# Nanobody variants against ScmD

The target was the SynChlorMet cassette protein ScmD from Methanomicrobiales.

Target sequence: MTNQISIPTPGSQISLREEFDDWALLFNPDTGKAVGLTPTGVTIWKSLNEGKDLNGIIAQIQDEYENLPDDLTEDIKNFLDQIVRLGYAQVR

Starting nanobody, numbered sequentially along the chain: QLQLVESGGGLVQAGGSLRLSCTASGRPYAMGWFRQGPGKEREFVALIDWISGRTRYADSVKGRFTISRDNAKNTLYLQMNSLKSEDTAVYYCAATGDFFDPFLPFAYWGKGTRVTVSS

Predicted structure:
Amino acid sequence: MTNQISIPTPGSQISLREEFDDWALLFNPDTGKAVGLTPTGVTIWKSLNEGKDLNGIIAQIQDEYENLPDDLTEDIKNFLDQIVRLGYAQVR
Amino acid sequence: QLQLVESGGGLVQAGGSLRLSCTASGRPYAMGWFRQGPGKEREFVALIDWISGRTRYADSVKGRFTISRDNAKNTLYLQMNSLKSEDTAVYYCAATGDFFDPFLPFAYWGKGTRVTVSS
């Protein structure tokens, strides 16, 4: 299994604003832009801020939730790619 | 482009049950049900985060309706129990495409399925 990817670092200015029922907003005060996060997105974002690698992120989701889809690793990679492309995190 | 096809609507007596289905042409990140009753605005019914299975319900349906999904079939369900005349509406399936849809509510919508609850 090729779980070796570069894990991006969240921007220090980026804030997470939790809404109702575990849904949230991710806000960049430098741009004034926000994006919506599902509960899964919140779990991934918090895991990144805790310094977890891909396997740690997978383990956290598996610990918190049941009946997960088959392609969880690909879902996480897509999320990470998108937060980098949108400027919420960066790869070094 | 995500295609959504609802089914399962029909005529049912008050107190009865009905199960709606919505098949998605691709892998959604979140899905939900909305409804529009006669002369009313579209309103939220239920929401599921596809990956986590976490759910949220409008107060008017909590305890009576159950949203669920079948990951293998890319299919969303709405089990509607203890139906009331005020549940009469066109029910719409909706989905996001990505975690980072900058707009909630959802970007993709089905054509709807009609539910009529008679007394």

All structures and binding effects here were computed, and only experiments could confirm them.

## The target's Pro69 loop and nearby sites

The first variant combined Arg27Tyr and Asp98Asn. Binder Arg27 had touched target Pro69 and formed a salt bridge with Asp75, while binder Asp98 lay against target Gln82. The prediction was enhanced binding, and this variant became the reference, the design to beat. In a shifted pose, Tyr27 kept the Pro69 contact, Asn98 hydrogen-bonded to Gln82, and binder Ile51 moved onto target Tyr65 and Leu68. A better overall fit may have outweighed the lost salt bridge, but neither substitution could be credited alone.

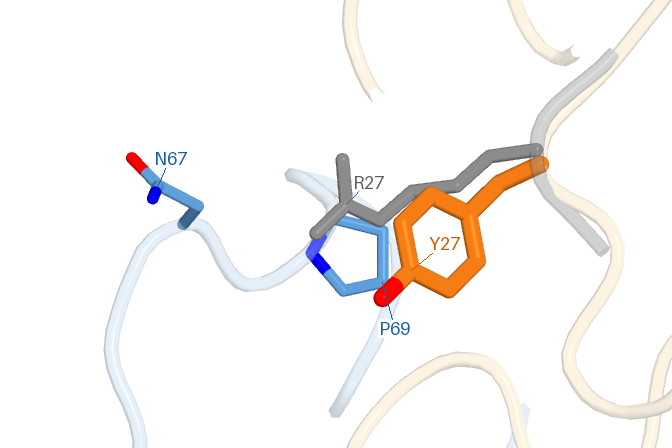
Arg27Tyr near target Asn67 and Pro69, with the old binder laid onto the new pose, the old side chain gray, the new one orange and target residues blue. Each close-up shows one of several predicted models, with close polar atoms joined by dashes; some don't hold up in repeat predictions, and the text doesn't count them.

Next came Tyr27Arg with Arg54Ser. Tyr27 had rested on target Pro69, and Arg54 had touched target Pro39 and paired with Asp22. Predicted binding worsened sharply. The pose shifted, and Arg27 regained target Asp75 as binder Tyr29 lost its contacts there and at Pro69. Ser54 reached only Pro39. The restored salt bridge apparently could not repay these losses.

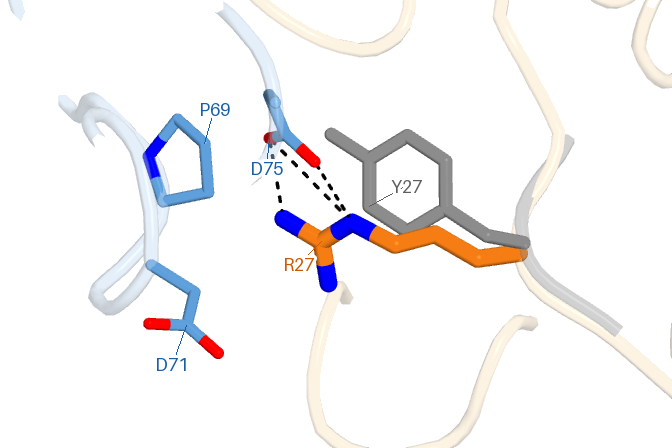
Tyr27Arg near target Pro69, Asp71 and Asp75, with the old binder laid onto the new pose.

## Around target Val35 and Trp23

Phe100Leu replaced a ring that lay among target Val35, Leu37, Phe79, Gln82, Ile83 and Leu86. It yielded a looser predicted binder. Leucine kept only Val35, Phe79 and Gln82, and binder Leu104 lost its contact with Val35. The smaller side chain probably filled this largely hydrophobic pocket less completely.

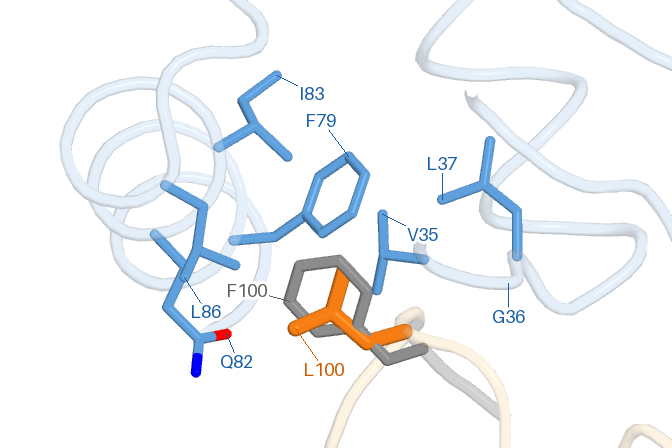
Phe100Leu among target Val35, Leu37, Phe79, Gln82, Ile83 and Leu86.

Arg56Tyr changed a residue that leaned on target Trp23. This variant was predicted to bind worse than the reference. The tyrosine touched target Phe20 instead, apparently a poor exchange. Removing a positive charge beside an acidic stretch of the target may also have mattered.

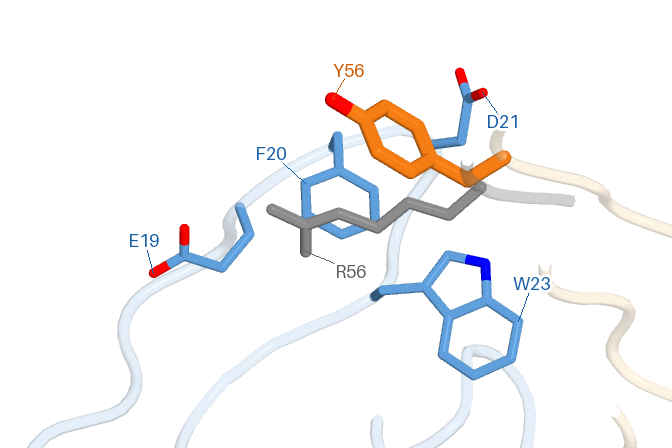
Arg56Tyr near target Glu19, Phe20, Asp21 and Trp23.

Leu104Gly removed a side chain that touched target Val35. Computed affinity stood far above that of the reference, and the substitution was carried forward. Gly104 made no stable target contact, so the contacts did not explain the gain. Glycine may have relieved crowding or let the binder's loop adopt a more suitable shape.

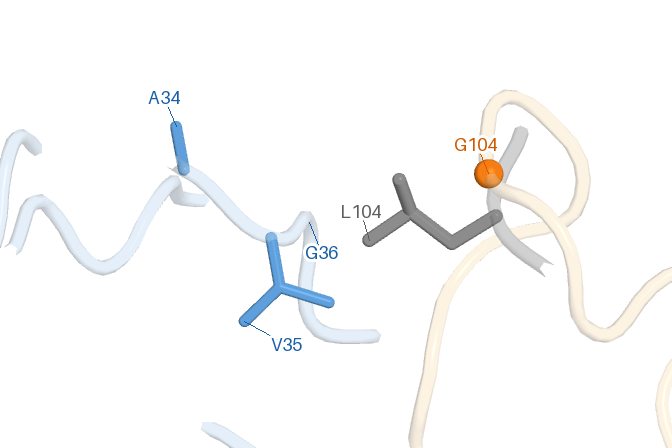
Leu104Gly beside target Ala34, Val35 and Gly36.

Tyr27Arg and Arg56Tyr were then combined. In the new reference, Tyr27 touched target Pro69 and hydrogen-bonded to the Asn67 backbone, while Arg56 met target Asp21 and Trp23. The prediction was reduced binding. Arg27 traded the Asn67 bond for one to the target's Asp70 backbone and a salt bridge with Asp75. Tyr56 kept both neighbors and added target Phe20, but binder Ile51 left target Tyr65 and Leu68. Since Arg56Tyr had already been unfavorable alone, Arg27's share of the loss was uncertain.

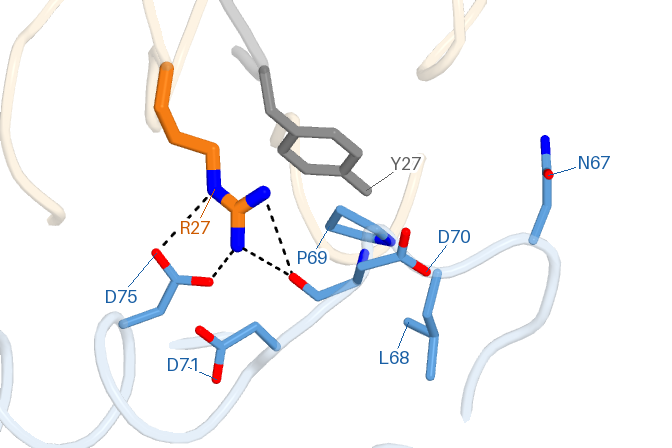
Tyr27Arg beside target residues Asn67 to Asp71 and Asp75.

Phe100Asn with Asp101Tyr altered both the pocket-filling ring and its neighbor, which touched target Trp23 and made a backbone-to-backbone hydrogen bond with Gly36. Modelled binding worsened greatly. Tyr101 preserved those contacts and added target Leu37. Asn100 bonded to the Gly36 backbone but retained only Val35 from the target pocket. A small polar group at this hydrophobic site was the likelier cause, although it was not tested alone.

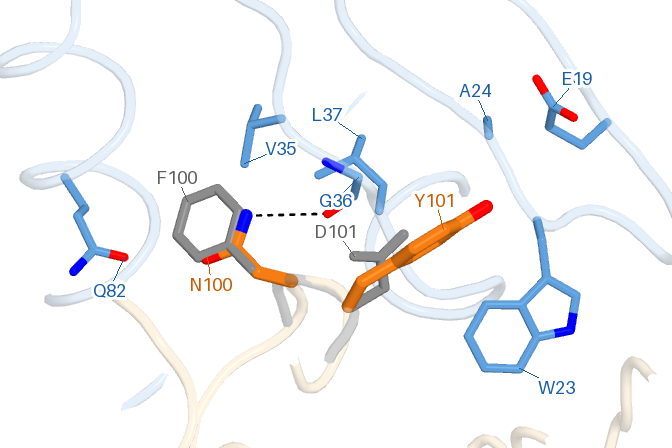
Phe100Asn and Asp101Tyr near target Trp23, Val35, Gly36, Leu37 and Gln82.

Leu47Trp enlarged a side chain resting on target Trp23, while Phe100Gly removed the ring from the pocket. Together they yielded a far looser predicted binder. No reliable pose emerged, so new contacts could not be assigned. An empty pocket, crowding at Trp23 or both could have been responsible.

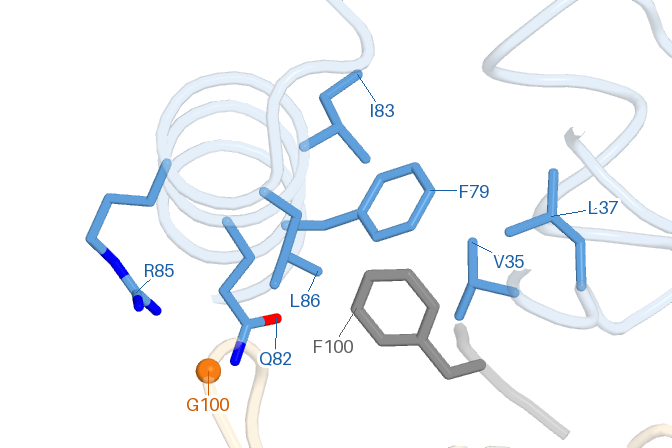
Phe100Gly laid onto the earlier design's pose, among target Val35, Leu37, Phe79, Ile83 and Leu86.

## Target Tyr65 and the acidic stretch beside Trp23

Tyr27Met and Ser52Glu changed the binder's contacts with one target loop, where Tyr27 met Asn67 and Pro69, and Ser52 met Tyr65. The variant was predicted to bind far worse, and it could not be placed with confidence. Methionine lacks tyrosine's hydrogen-bonding hydroxyl, and glutamate adds bulk and charge to a binder facing an acidic surface. Either could have contributed.

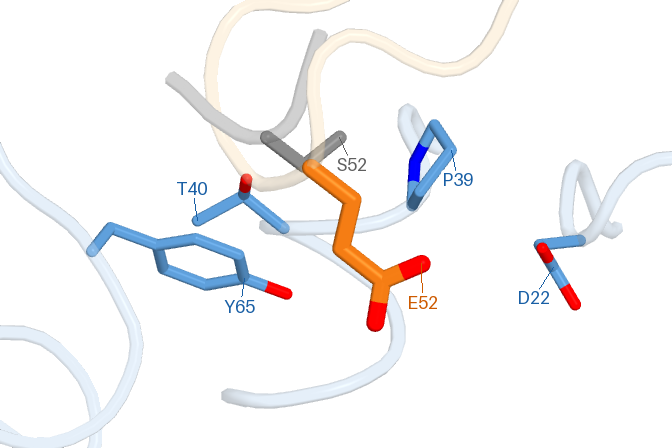
Ser52Glu laid onto the earlier design's pose, near target Asp22, Pro39, Thr40 and Tyr65.

Leu47Glu was paired with Arg54Tyr. Leu47 had touched target Trp23, and Arg54 had engaged target Asp22 and Pro39. Predicted affinity fell far below that of the reference. Glu47 still met Trp23, but Tyr54 only grazed target Asp21, Asp22 and Pro39, and binder Phe99 lost contact with target Asp75. As in the Arg54Ser variant, a large drop accompanied loss of the Asp22 salt bridge, though placing a carboxylate against tryptophan may also have hurt.

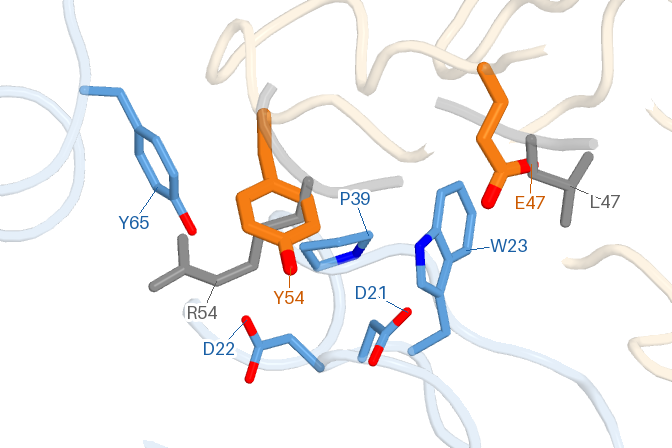
Arg54Tyr and Leu47Glu near target Asp21, Asp22, Trp23 and Pro39.

Thr55Ile and Phe103Arg changed two peripheral residues. Thr55 had only brushed target Asp21 and Trp23, and Phe103 had no lasting target contact. The prediction was enhanced binding, and both entered the reference. Ile55 just skimmed Asp21, whereas Arg103 formed a salt bridge with target Glu19. Binder Pro102 gained a contact with Trp23 as binder Arg56 lost one. The new charge pair was a plausible cause, but no variant isolated it.

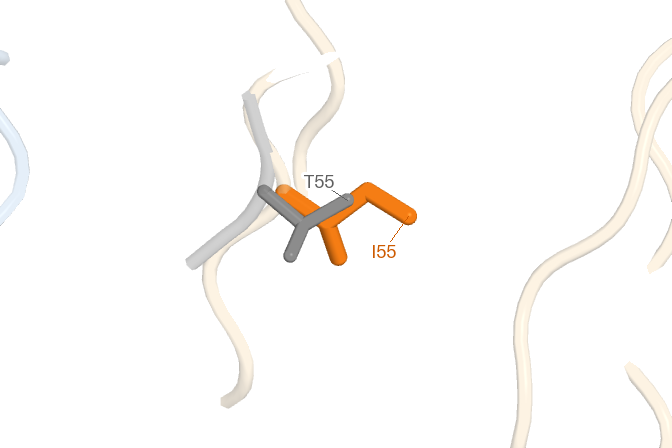
Thr55Ile, with no target residue close enough to be drawn.

Leu47Val shortened the side chain lying against target Trp23. Predicted binding held, and the reference kept leucine. Valine still reached the tryptophan, suggesting that a smaller aliphatic group was sufficient.

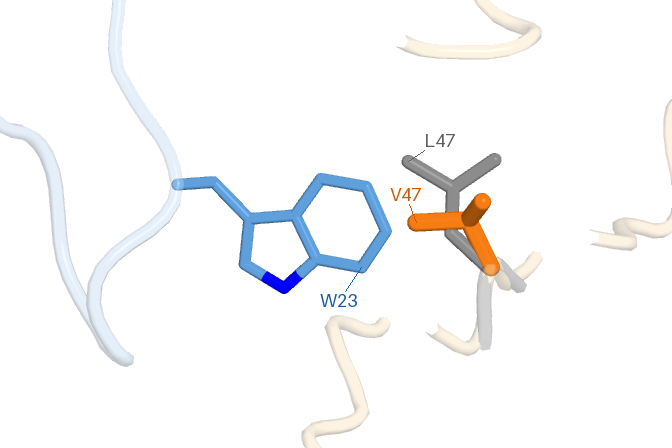
Leu47Val beside target Trp23.

Ile51Leu and Arg54Lys followed. Ile51 had sat among target Thr40, Tyr65 and Leu68, and Arg54 against target Asp22 and Pro39. The pair yielded a binder predicted to match the reference and was not adopted. Both new residues kept those partners, including the salt bridge, although binder Tyr27 and Asn71 lost their links to target Asn67. Preserving hydrophobic size at 51 and positive charge at 54 seemed to be enough.

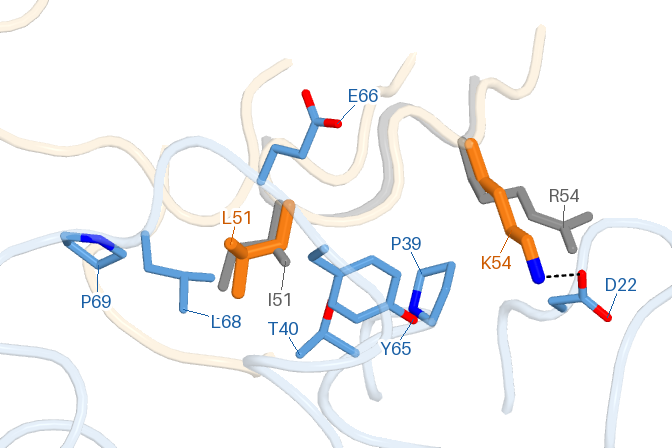
Ile51Leu and Arg54Lys near target Asp22, Pro39, Thr40, Tyr65 and Leu68.

## The target's Pro69 loop and the following helix

Tyr29Phe removed the hydroxyl from a residue that touched target Pro69 and Asp75 and hydrogen-bonded to the latter. The variant was predicted to bind about as well, leaving the reference unchanged. Phe29 kept both contacts without the hydrogen bond, and binder Tyr27 gained packing against target Asn67. The ring probably mattered more than its hydroxyl.

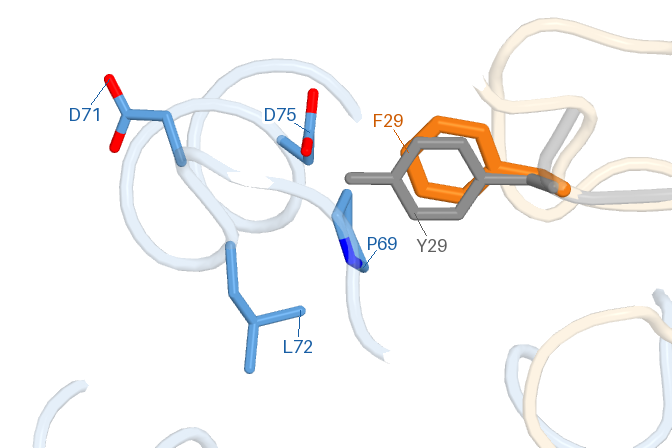
Tyr29Phe near target Pro69, Asp71, Leu72 and Asp75.

Tyr27Leu replaced a residue that lay on target Leu68 and Pro69 and bonded to the Asn67 backbone. Computed affinity stood below that of the reference. Leucine kept only Pro69, while binder Ile51 lost target Leu68 and binder Asn71 lost target Asn67. Tyrosine's reach and hydroxyl likely helped hold this loop against the binder.

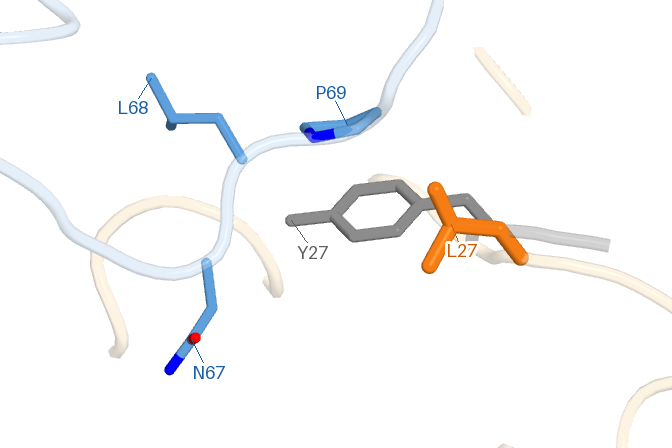
Tyr27Leu beside target Asn67, Leu68 and Pro69.

Ile51Trp and Ser52Phe introduced two aromatic side chains. Ile51 had touched target Thr40, Tyr65 and Leu68, and Ser52 had shared Tyr65. The prediction was greatly reduced binding, with no dependable pose. The two rings together may have been too bulky for the space.

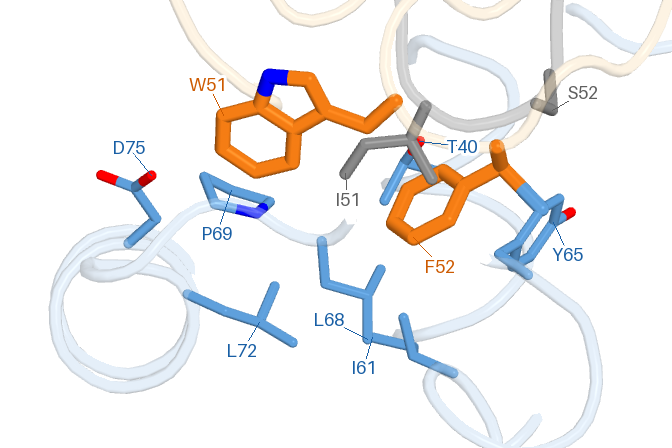
Ile51Trp and Ser52Phe near target Thr40, Ile61, Tyr65, Leu68 and Leu72.

Phe100Lys replaced the ring that bridged target Val35 and Leu37 to the helix carrying Phe79 and Ile83. Modelled binding worsened sharply, and the binder's placement became uncertain. Burying a charge in that hydrophobic pocket would probably have been costly, consistent with the losses in every other variant lacking Phe100.

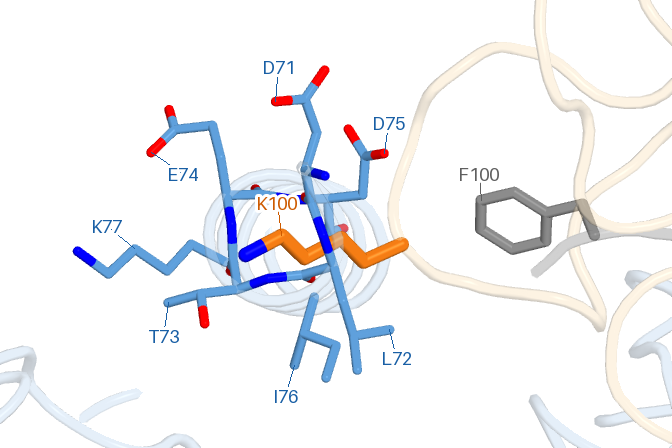
Phe100Lys laid onto the earlier design's pose, with target residues Asp71 to Lys77 drawn.

## The whole interface

The best design carried Arg27Tyr, Thr55Ile, Asp98Asn, Phe103Arg and Leu104Gly. It was predicted to bind far better than the start, and its interface was modelled with confidence.

Final sequence: QLQLVESGGGLVQAGGSLRLSCTASGYPYAMGWFRQGPGKEREFVALIDWISGRIRYADSVKGRFTISRDNAKNTLYLQMNSLKSEDTAVYYCAATGNFFDPRGPFAYWGKGTRVTVSS

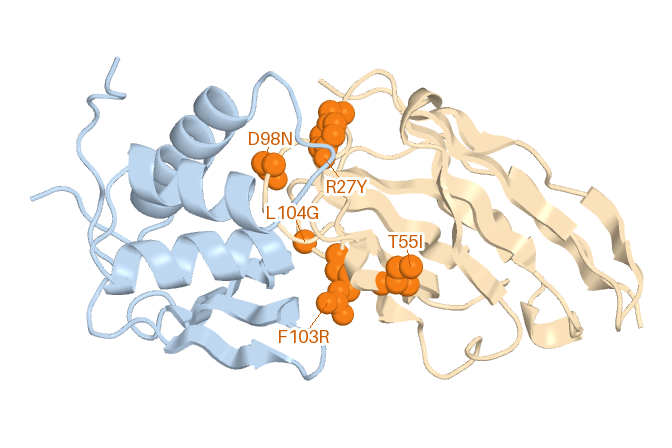
The final complex, with the target pale blue, the binder pale orange and side chains that differ from the start shown as orange spheres.

The predictions most consistently favored phenylalanine at binder position 100, filling the target pocket lined by Val35, Leu37, Phe79, Ile83 and Leu86. On either side, binder Phe99 and Asp101 made backbone hydrogen bonds to target Thr38 and Gly36, and binder Asp49 bonded to target Thr40, though none of these three was varied alone. Glycine was strongly preferred to leucine at 104.

Elsewhere on the binder, the predictions favored tyrosine at 27 and accepted tyrosine or phenylalanine at 29, both facing target Pro69. Modest aliphatic side chains suited 47 and 51. Arginine or lysine at 54 paired with target Asp22, and Arg103, favored together with Ile55, joined binder Arg56 in pairing with target Glu19.

The predictions argued against smaller, polar or charged residues at 100, leucine at 27 and tyrosine at 56. On the less certain evidence of paired substitutions, they also discouraged removing the positive charge at 54, placing glutamate at 47 or 52, and adding bulky rings at 47, 51 or 52.